Scientist: The target is a tetratricopeptide repeat protein from Pseudomonadota, with the sequence: MNQNRRHVTHTLLALSLALACSLSLAAPEAQLQAAQAQFQAAAKGDSDAIEKSVETYTALLKAEPGNPVLMAYLGAATTLRATTTMLPWKKMSHVEDGLAWLDKALVLLQPQHDVPAPGQVAASLETRFTAINTFLALPSMFNRGPRGAKLFGELLASPQFAQAPLPFQGAVWMRAAKWAEQDKRPEDARKFYQMVTERKAPQAAQAGAQLKALQS

The starting binder is this nanobody: ELQLVESGGGLVQAGGSLTVSCAASGFTSIILAEGWSRQAPGKERELVAGIADNGKIEYADTVKGRFTISRDNAKNTLYLQMNSLKPEDTAMYYCARRVMNEGNLFGTDYWGQGTQVTVSG

Modelled complex:
């Protein structure tokens, strides 16, 4: 039985994360906003958007070689290439290349990445959340589910997350709720959706719909 | 119901040509990629050719320059034109379609029943 047909809102969750990050942009961050919108299309399975996202984040990373947020998005976009090839060795290569970027991004995190610019999401949070989203979407053969779950728990419990902008918190809670549903933990899913509605995050209407769907 | 039905297989002499086709029906999800694979007796199934939703095409090295994948969207049909056939091309040929799956980054692959291609030497 496909439970997800009754609760299909995953695309909105990815979109909400990108929008939350873009609301405080200056002129150079307009490029980042455009890149994040392109990544949202890529996450919906658009092969042209996947390729353009890899190109865009590669170019941005050349301009800022040590930026873990750019590495994480490049890693996630590179992993999405696996959806567009039927060749098994290319699927594996794309995932391995994408995971290498994500692992590097996580290793590069330092205490300064926990300190956000005013009104923005800390680089460490965005890096970790991007990695979590990718790890939890991979087949079990890549053995990233347990690491994704551990990172998610750590992110949710972190002081940086507690101080993050509400739109980002909402995106994280929506993803945590979906993860709990997929893991057959509906009580946890309800608690995360309730957090979104009670805190009045921008995703509150979506969360309310999901709470209603869980009771049927 | 989701169906992929291959046709057009048969016996052909080495050096000859053959086109196999795959008619699809019942699919409503976003299509990420399509392709052809083959399985010879006693061997693992191997991908022969693939085409992504944006039209990007890939071939296995063993068939490059001899095989051409194409798609007719109006007929919802995938084709594999096979030229310069060799006895080692003898296999059951299967079409595949990958559709989006929210819980799996790779999507879900559906396979047809296959059509036999036999190349006599």
């Amino acid at each position: 039985m496909n439970q997800n047909r009754r609760h299909v809102t995953h695309t909105l969750l990815a979109l909400s994360l990108a929008l939350a990050c873009s609301l405080s942009l200056a002129a150079p961050e307009a490029q980042l906003q455009a890149a994040q919108a392109q990544f949202q299309a890529a996450a919906k399975g658009d092969s042209d958007a996947i390729e353009k996202s890899v190109e865009t984040y590669t170019a941005l990373l050349k301009a800022e070689p040590g930026n873990p947020v750019l590495m994480a998005y490049l890693g996630a976009a590179t992993t999405l290439r696996a959806t567009t090839t039927m060749l098994p060795w290319k699927k594996m290569s794309h995932v391995e290349d994408g995971l290498a970027w994500l692992d590097k991004a996580l290793v590069l995190l330092q205490p300064q990445h926990d300190v956000p610019a005013p009104g923005q999401v800390a680089a460490s949070l965005e890096t970790r959340f991007t990695a979590i989203n990718t790890f939890l979407a991979l087949p079990s053969m890549f053995n990233r589910g347990p690491r994704g779950a551990k990172l998610f728990g750590e992110l949710l419990a972190s002081p940086q997350f507690a101080q993050a902008p509400l739109p980002f918190q909402g995106a994280v809670w929506m993803r945590a709720a979906k993860w709990a549903e997929q893991d057959k933990r509906p009580e946890d899913a309800r608690k995360f959706y309730q957090m979104v509605t009670e805190r009045k995050a921008p995703q509150a209407a979506q969360a309310g719909a999901q709470l209603k769907a869980l009771q049927s | 119901e989701l169906q992929l039905v291959e046709s057009g297989g048969g016996l052909v002499q080495a050096g000859g040509s053959l086109t196999v086709s795959c008619a699809a029906s019942g699919f409503t999800s976003i299509i990420l990629a399509e392709g052809w694979s083959r399985q010879a007796p006693g061997k693992e199934r191997e991908l022969v050719a693939g085409i992504a939703d944006n039209g990007k095409i890939e071939y296995a090295d063993t068939v490059k320059g001899r095989f051409t994948i194409s798609r007719d969207n109006a007929k919802n049909t995938l084709y594999l034109q096979m030229n310069s056939l060799k006895p080692e091309d003898t296999a059951m040929y299967y079409c595949a379609r990958r559709v989006m799956n929210e819980g799996n980054l790779f999507g879900t692959d559906y396979w047809g029943q296959g059509t036999q291609v036999t190349v006599s030497g």

Colleague: Nothing here is measured; all structures and outcomes are computed predictions.

Scientist: Is p.Asp53Tyr, in the binder's CDR2, likely to harm binding?

Colleague: Yes, the predicted harm is large. Asp53 rests against target Ser47 and hydrogen-bonds to it, close to the negative target Asp46. The tyrosine variant cannot be placed reliably, so I can only infer that its ring is too bulky here. Asp53 stays.

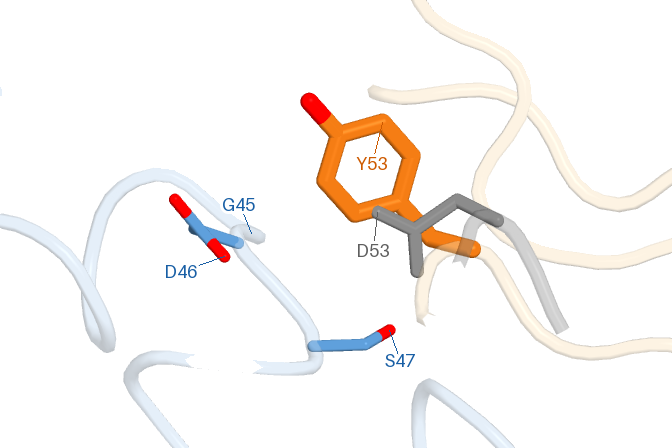
The p.Asp53Tyr variant is laid onto the earlier pose, with the old side chain gray, the new one orange, and target Gly45, Asp46 and Ser47 blue. Each close-up shows one of several predicted models, with close polar atoms joined by dashes; a bond that most other predictions lack is treated as absent in the text.

Scientist: Next door, does p.Asn54Arg bind more tightly than the running best?

Colleague: No, predicted binding is far weaker. Asn54 touches target Ser47 and hydrogen-bonds to target Asp48. Arginine might seem a natural partner for that aspartate, but no dependable complex emerges. Perhaps it is too long for the site. Asn54 stays.

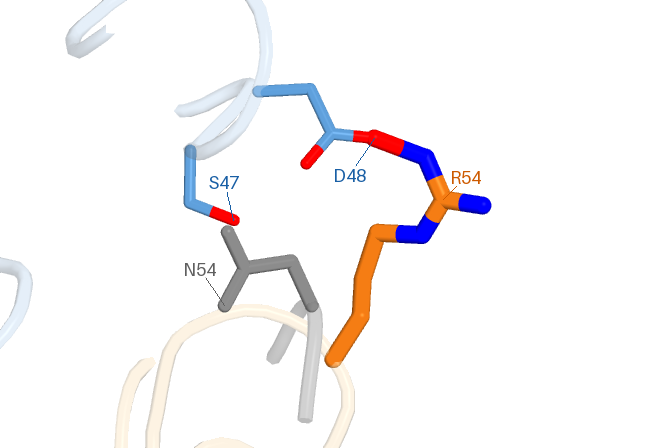
The p.Asn54Arg replacement is shown with target Ser47 and Asp48.

Scientist: After p.Arg98Asn in CDR3, does binding go down?

Colleague: Yes, it is predicted to fall. Arg98 hydrogen-bonds to the backbone of target Ala82, Thr83 and Thr85, and lies against target Met86 and Lys91, despite sharing the lysine's charge. The variant's placement is uncertain, but asparagine probably lacks the reach to replace those bonds. Arg98 stays.

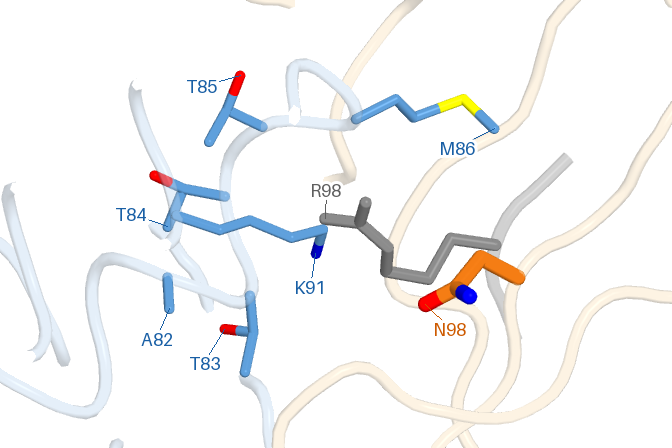
The p.Arg98Asn replacement is shown with target Ala82 through Met86 and Lys91.

Scientist: After p.Phe106Tyr, also in CDR3, how well does the nanobody bind?

Colleague: Better than before, by prediction. Phe106 contacts target Ala82, Lys91, Val95, Pro139 and Phe142. Tyr106 sits differently, against target Thr79, Leu80, Thr83, Ala137, Leu138 and Pro139, with a hydrogen bond to Thr79. Meanwhile, binder Arg98 loses target Met86, and binder Leu105 loses target Thr79 and its backbone bond to target Ala137. The ring's new seat apparently outweighs those losses, and this becomes the running best.

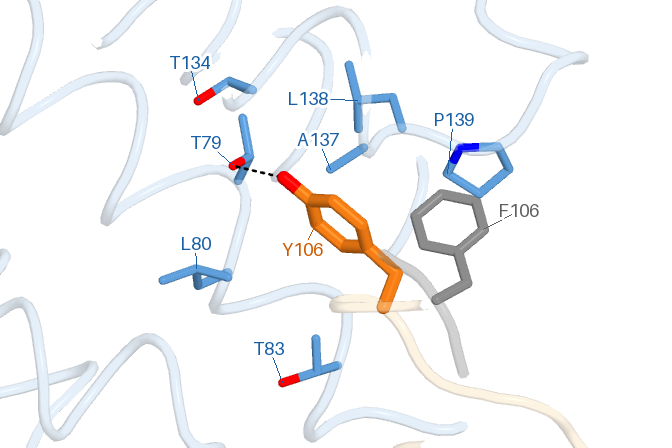
The p.Phe106Tyr replacement is shown with target Thr79, Leu80, Thr83 and Ala137 through Pro139.

Scientist: Is p.Asp53Asn in CDR2 likely to be harmful?

Colleague: No, it is predicted to help greatly. Asn53 keeps the hydrogen bonds to the side chain and backbone of target Ser47, though it packs less there, and adds one to the backbone of target Gly45. It also removes a negative charge beside target Asp46. Tyrosine removes that charge too, so the benefit probably depends on staying small and polar. Asn53 joins the running best.

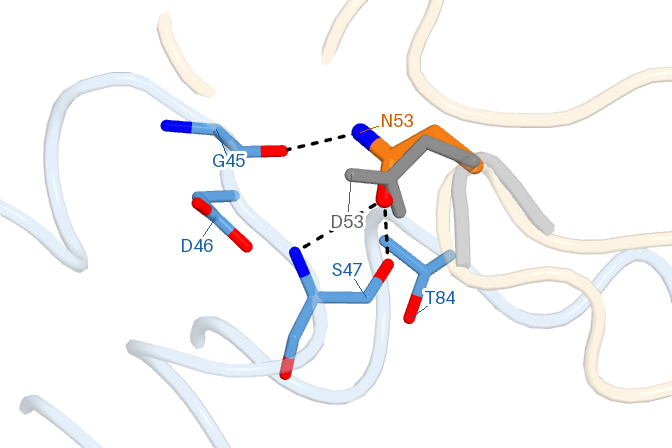
The p.Asp53Asn replacement is shown with target Gly45, Asp46, Ser47 and Thr84.

Scientist: Does p.Leu105Pro, in CDR3, bind more tightly than that?

Colleague: Yes, modelled binding is tighter. Proline keeps leucine's contacts with target Ala43 and Ala137 and adds target Leu80. Binder Asn104 gains a hydrogen bond to the Ala137 backbone, while binder Tyr106 leaves target Thr83. Proline restricts the backbone, which may hold the loop in a suitable shape. It is carried forward.

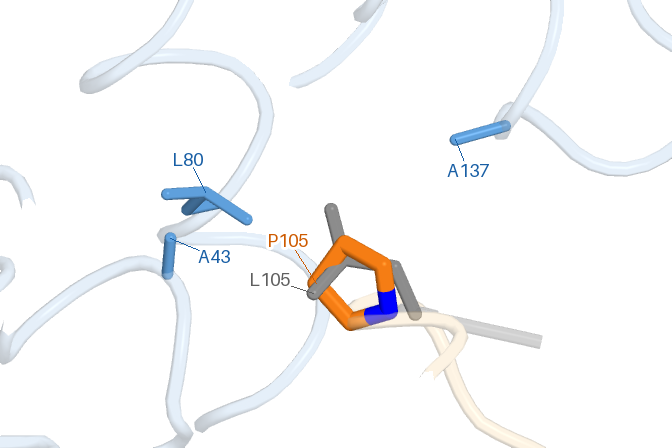
The p.Leu105Pro replacement is shown with target Ala43, Leu80 and Ala137.

Scientist: After p.Met100Tyr in the same loop, does binding drop?

Colleague: Yes, it is expected to drop. Both side chains lean on target Lys44, but binder Asn104 loses its bond to target Ala137. A rigid ring may disturb the loop where flexible methionine fits. Met100 stays.

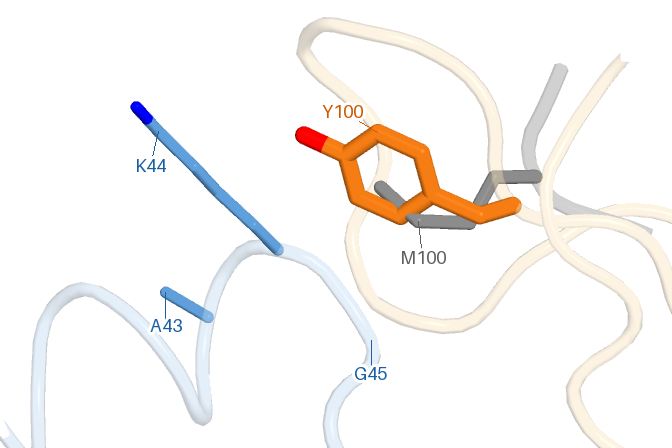
The p.Met100Tyr replacement is shown with target Ala43, Lys44 and Gly45.

Scientist: And how well does it bind after p.Met100Trp?

Colleague: Less well than the running best, by prediction. Tryptophan keeps target Lys44, reaches target Gly45 and hydrogen-bonds to the backbone of target Ala43. Binder Glu102 gains a salt bridge to target Lys178, and binder Tyr106 regains target Thr83. However, binder Asn54 and Pro105 lose their packing against target Asp48 and Leu80, respectively, and the Asn104 bond disappears again. Both aromatics seem to unsettle the loop, so Met100 stays.

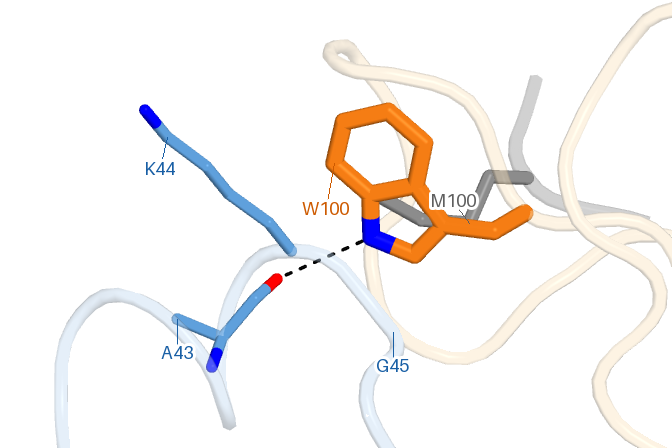
The p.Met100Trp replacement is shown with target Ala43, Lys44 and Gly45.

Scientist: Is p.Leu32Thr, in CDR1, likely to harm binding?

Colleague: Yes, the predicted loss is large. Threonine keeps leucine's contacts with target Gly45 and Thr83 and even hydrogen-bonds to the Thr83 backbone, but binder Asn104 loses its bond to target Ala137. The new polar contact may be a poor exchange for leucine's hydrophobic bulk. Leu32 stays.

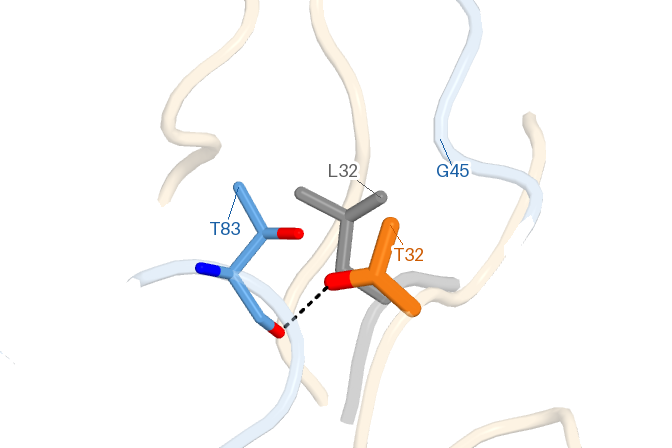
The p.Leu32Thr replacement is shown with target Gly45 and Thr83.

Scientist: Does p.Val99Ile, in CDR3, bind more tightly than the running best?

Colleague: No, predicted binding is essentially unchanged. Neither residue touches the target consistently, so the extra carbon probably has little to act on. This step is not carried forward.

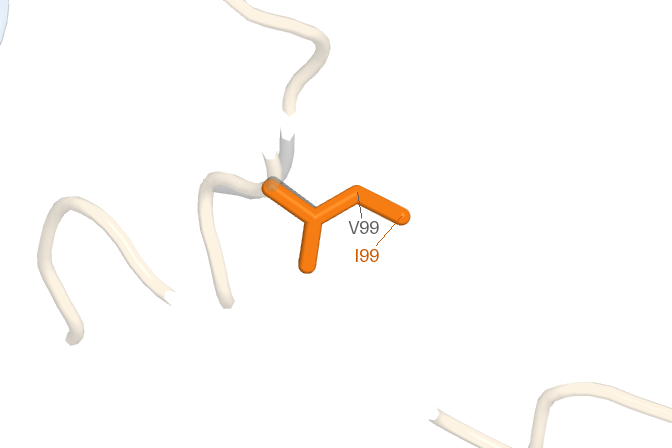
The p.Val99Ile replacement is shown with no target residue near enough to draw.

Scientist: After p.Glu58Gln in CDR2, does binding go down?

Colleague: Yes, it is predicted to fall sharply. Glutamine keeps the hydrogen bond to target Thr85 and the contact with target Leu87, but loses the salt bridge to target Lys90 and the packing against Thr85. Target Thr83 also trades binder Leu32 for binder Tyr106. Since glutamate and glutamine are similar in size, the missing charge is the likeliest cause. Glu58 stays.

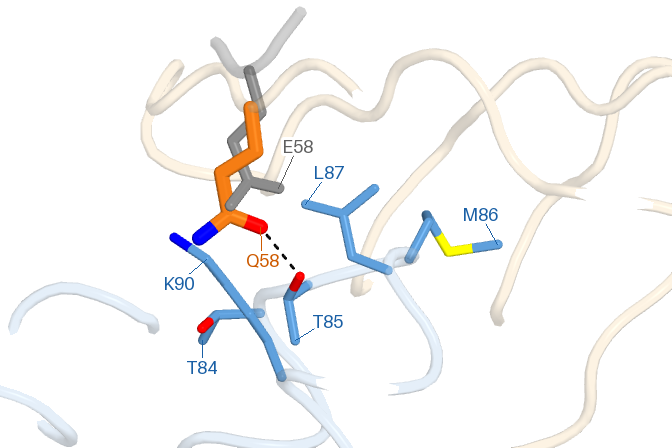
The p.Glu58Gln replacement is shown with target Thr84 through Leu87 and Lys90.

Scientist: How well does it bind after p.Leu32His in CDR1?

Colleague: Far less well, by prediction. Histidine still touches target Gly45 and Thr83, and binder Arg98 regains target Met86, but binder Asn104 again loses its bond. Taken with threonine, this suggests that the site prefers leucine's shape and nonpolar surface. Leu32 stays.

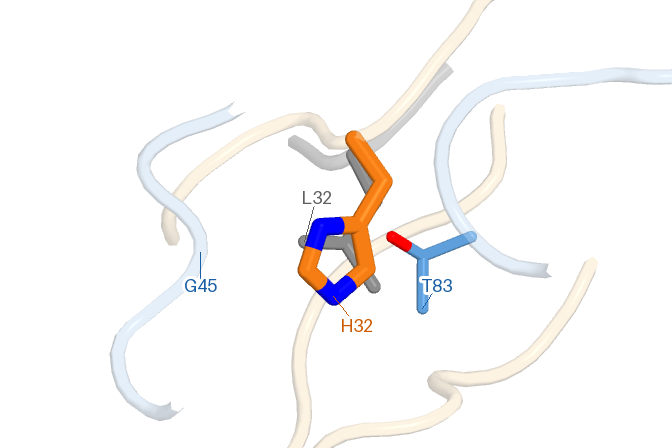
The p.Leu32His replacement is shown with target Gly45 and Thr83.

Scientist: Is the CDR3 reversal p.Tyr106Phe likely to be harmful?

Colleague: No, it is predicted to be about neutral. The hydrogen bond to target Thr79 goes, yet the ring remains against target Thr79, Leu80, Ala137, Leu138 and Pro139. Its placement therefore seems to matter more than its hydroxyl. The contacts do not explain why phenylalanine now takes this seat. Tyr106 stays.

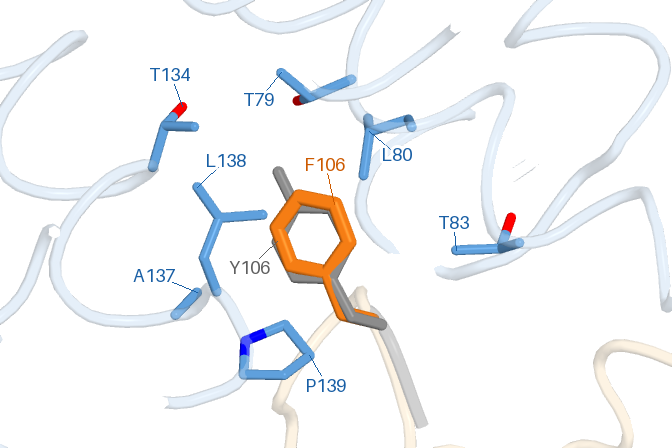
The p.Tyr106Phe replacement is shown with target Thr79, Leu80 and Ala137 through Pro139.

Scientist: Does p.Asn54Asp, in CDR2, bind more tightly than the running best?

Colleague: No, computed binding is weaker. Aspartate still touches target Ser47, but gives up asparagine's packing and hydrogen bond with target Asp48. It cannot donate that bond, and the like charges probably repel. Binder Leu32 also loses target Thr83. Asn54 stays.

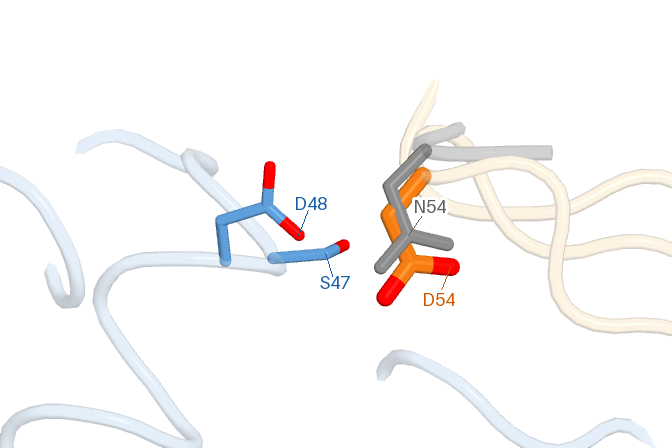
The p.Asn54Asp replacement is shown with target Ser47 and Asp48.

Scientist: After p.Asp109Gln in CDR3, does binding decline?

Colleague: Yes, a decline is predicted. Asp109 forms a salt bridge with target Lys91, whereas glutamine only grazes that lysine and target Met86. Binder Ala33 and Tyr106 pick up target Thr84 and Thr83, respectively, apparently without making up for the lost charge pair. Asp109 stays.

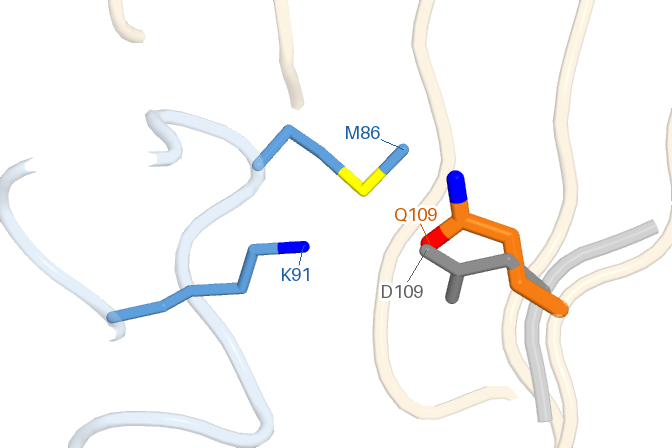
The p.Asp109Gln replacement is shown with target Met86 and Lys91.

Scientist: Which design is best overall?

Colleague: The one carrying p.Asp53Asn, p.Leu105Pro and p.Phe106Tyr. It is predicted to bind far better than the start, with a confidently modelled interface. Its sequence is: ELQLVESGGGLVQAGGSLTVSCAASGFTSIILAEGWSRQAPGKERELVAGIANNGKIEYADTVKGRFTISRDNAKNTLYLQMNSLKPEDTAMYYCARRVMNEGNPYGTDYWGQGTQVTVSG

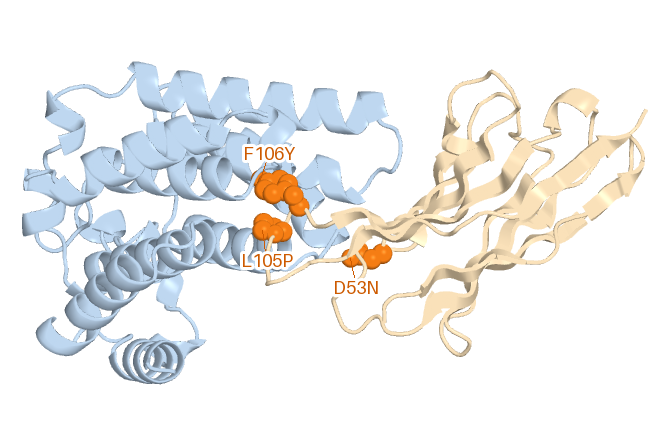
The whole final complex shows the target in pale blue and the binder in pale orange, with the changed side chains as orange spheres.

Scientist: What does this target want from a binder?

Colleague: The predictions favor small, neutral amides at binder positions 53 and 54, facing target Gly45 through Asp48, and acidic residues at 58 and 109, paired with target Lys90 and Lys91. They favor arginine at 98 to reach the target backbone, leucine at 32 and flexible methionine at 100. Around target Leu80 and Ala137, they prefer proline at 105 and an aromatic ring at 106, with binder Asn104 keeping its hydrogen bond.

They argue against bulky or acidic residues at 53 and 54, polar ones at 32, aromatics at 100, a short side chain at 98, and neutralizing either salt bridge.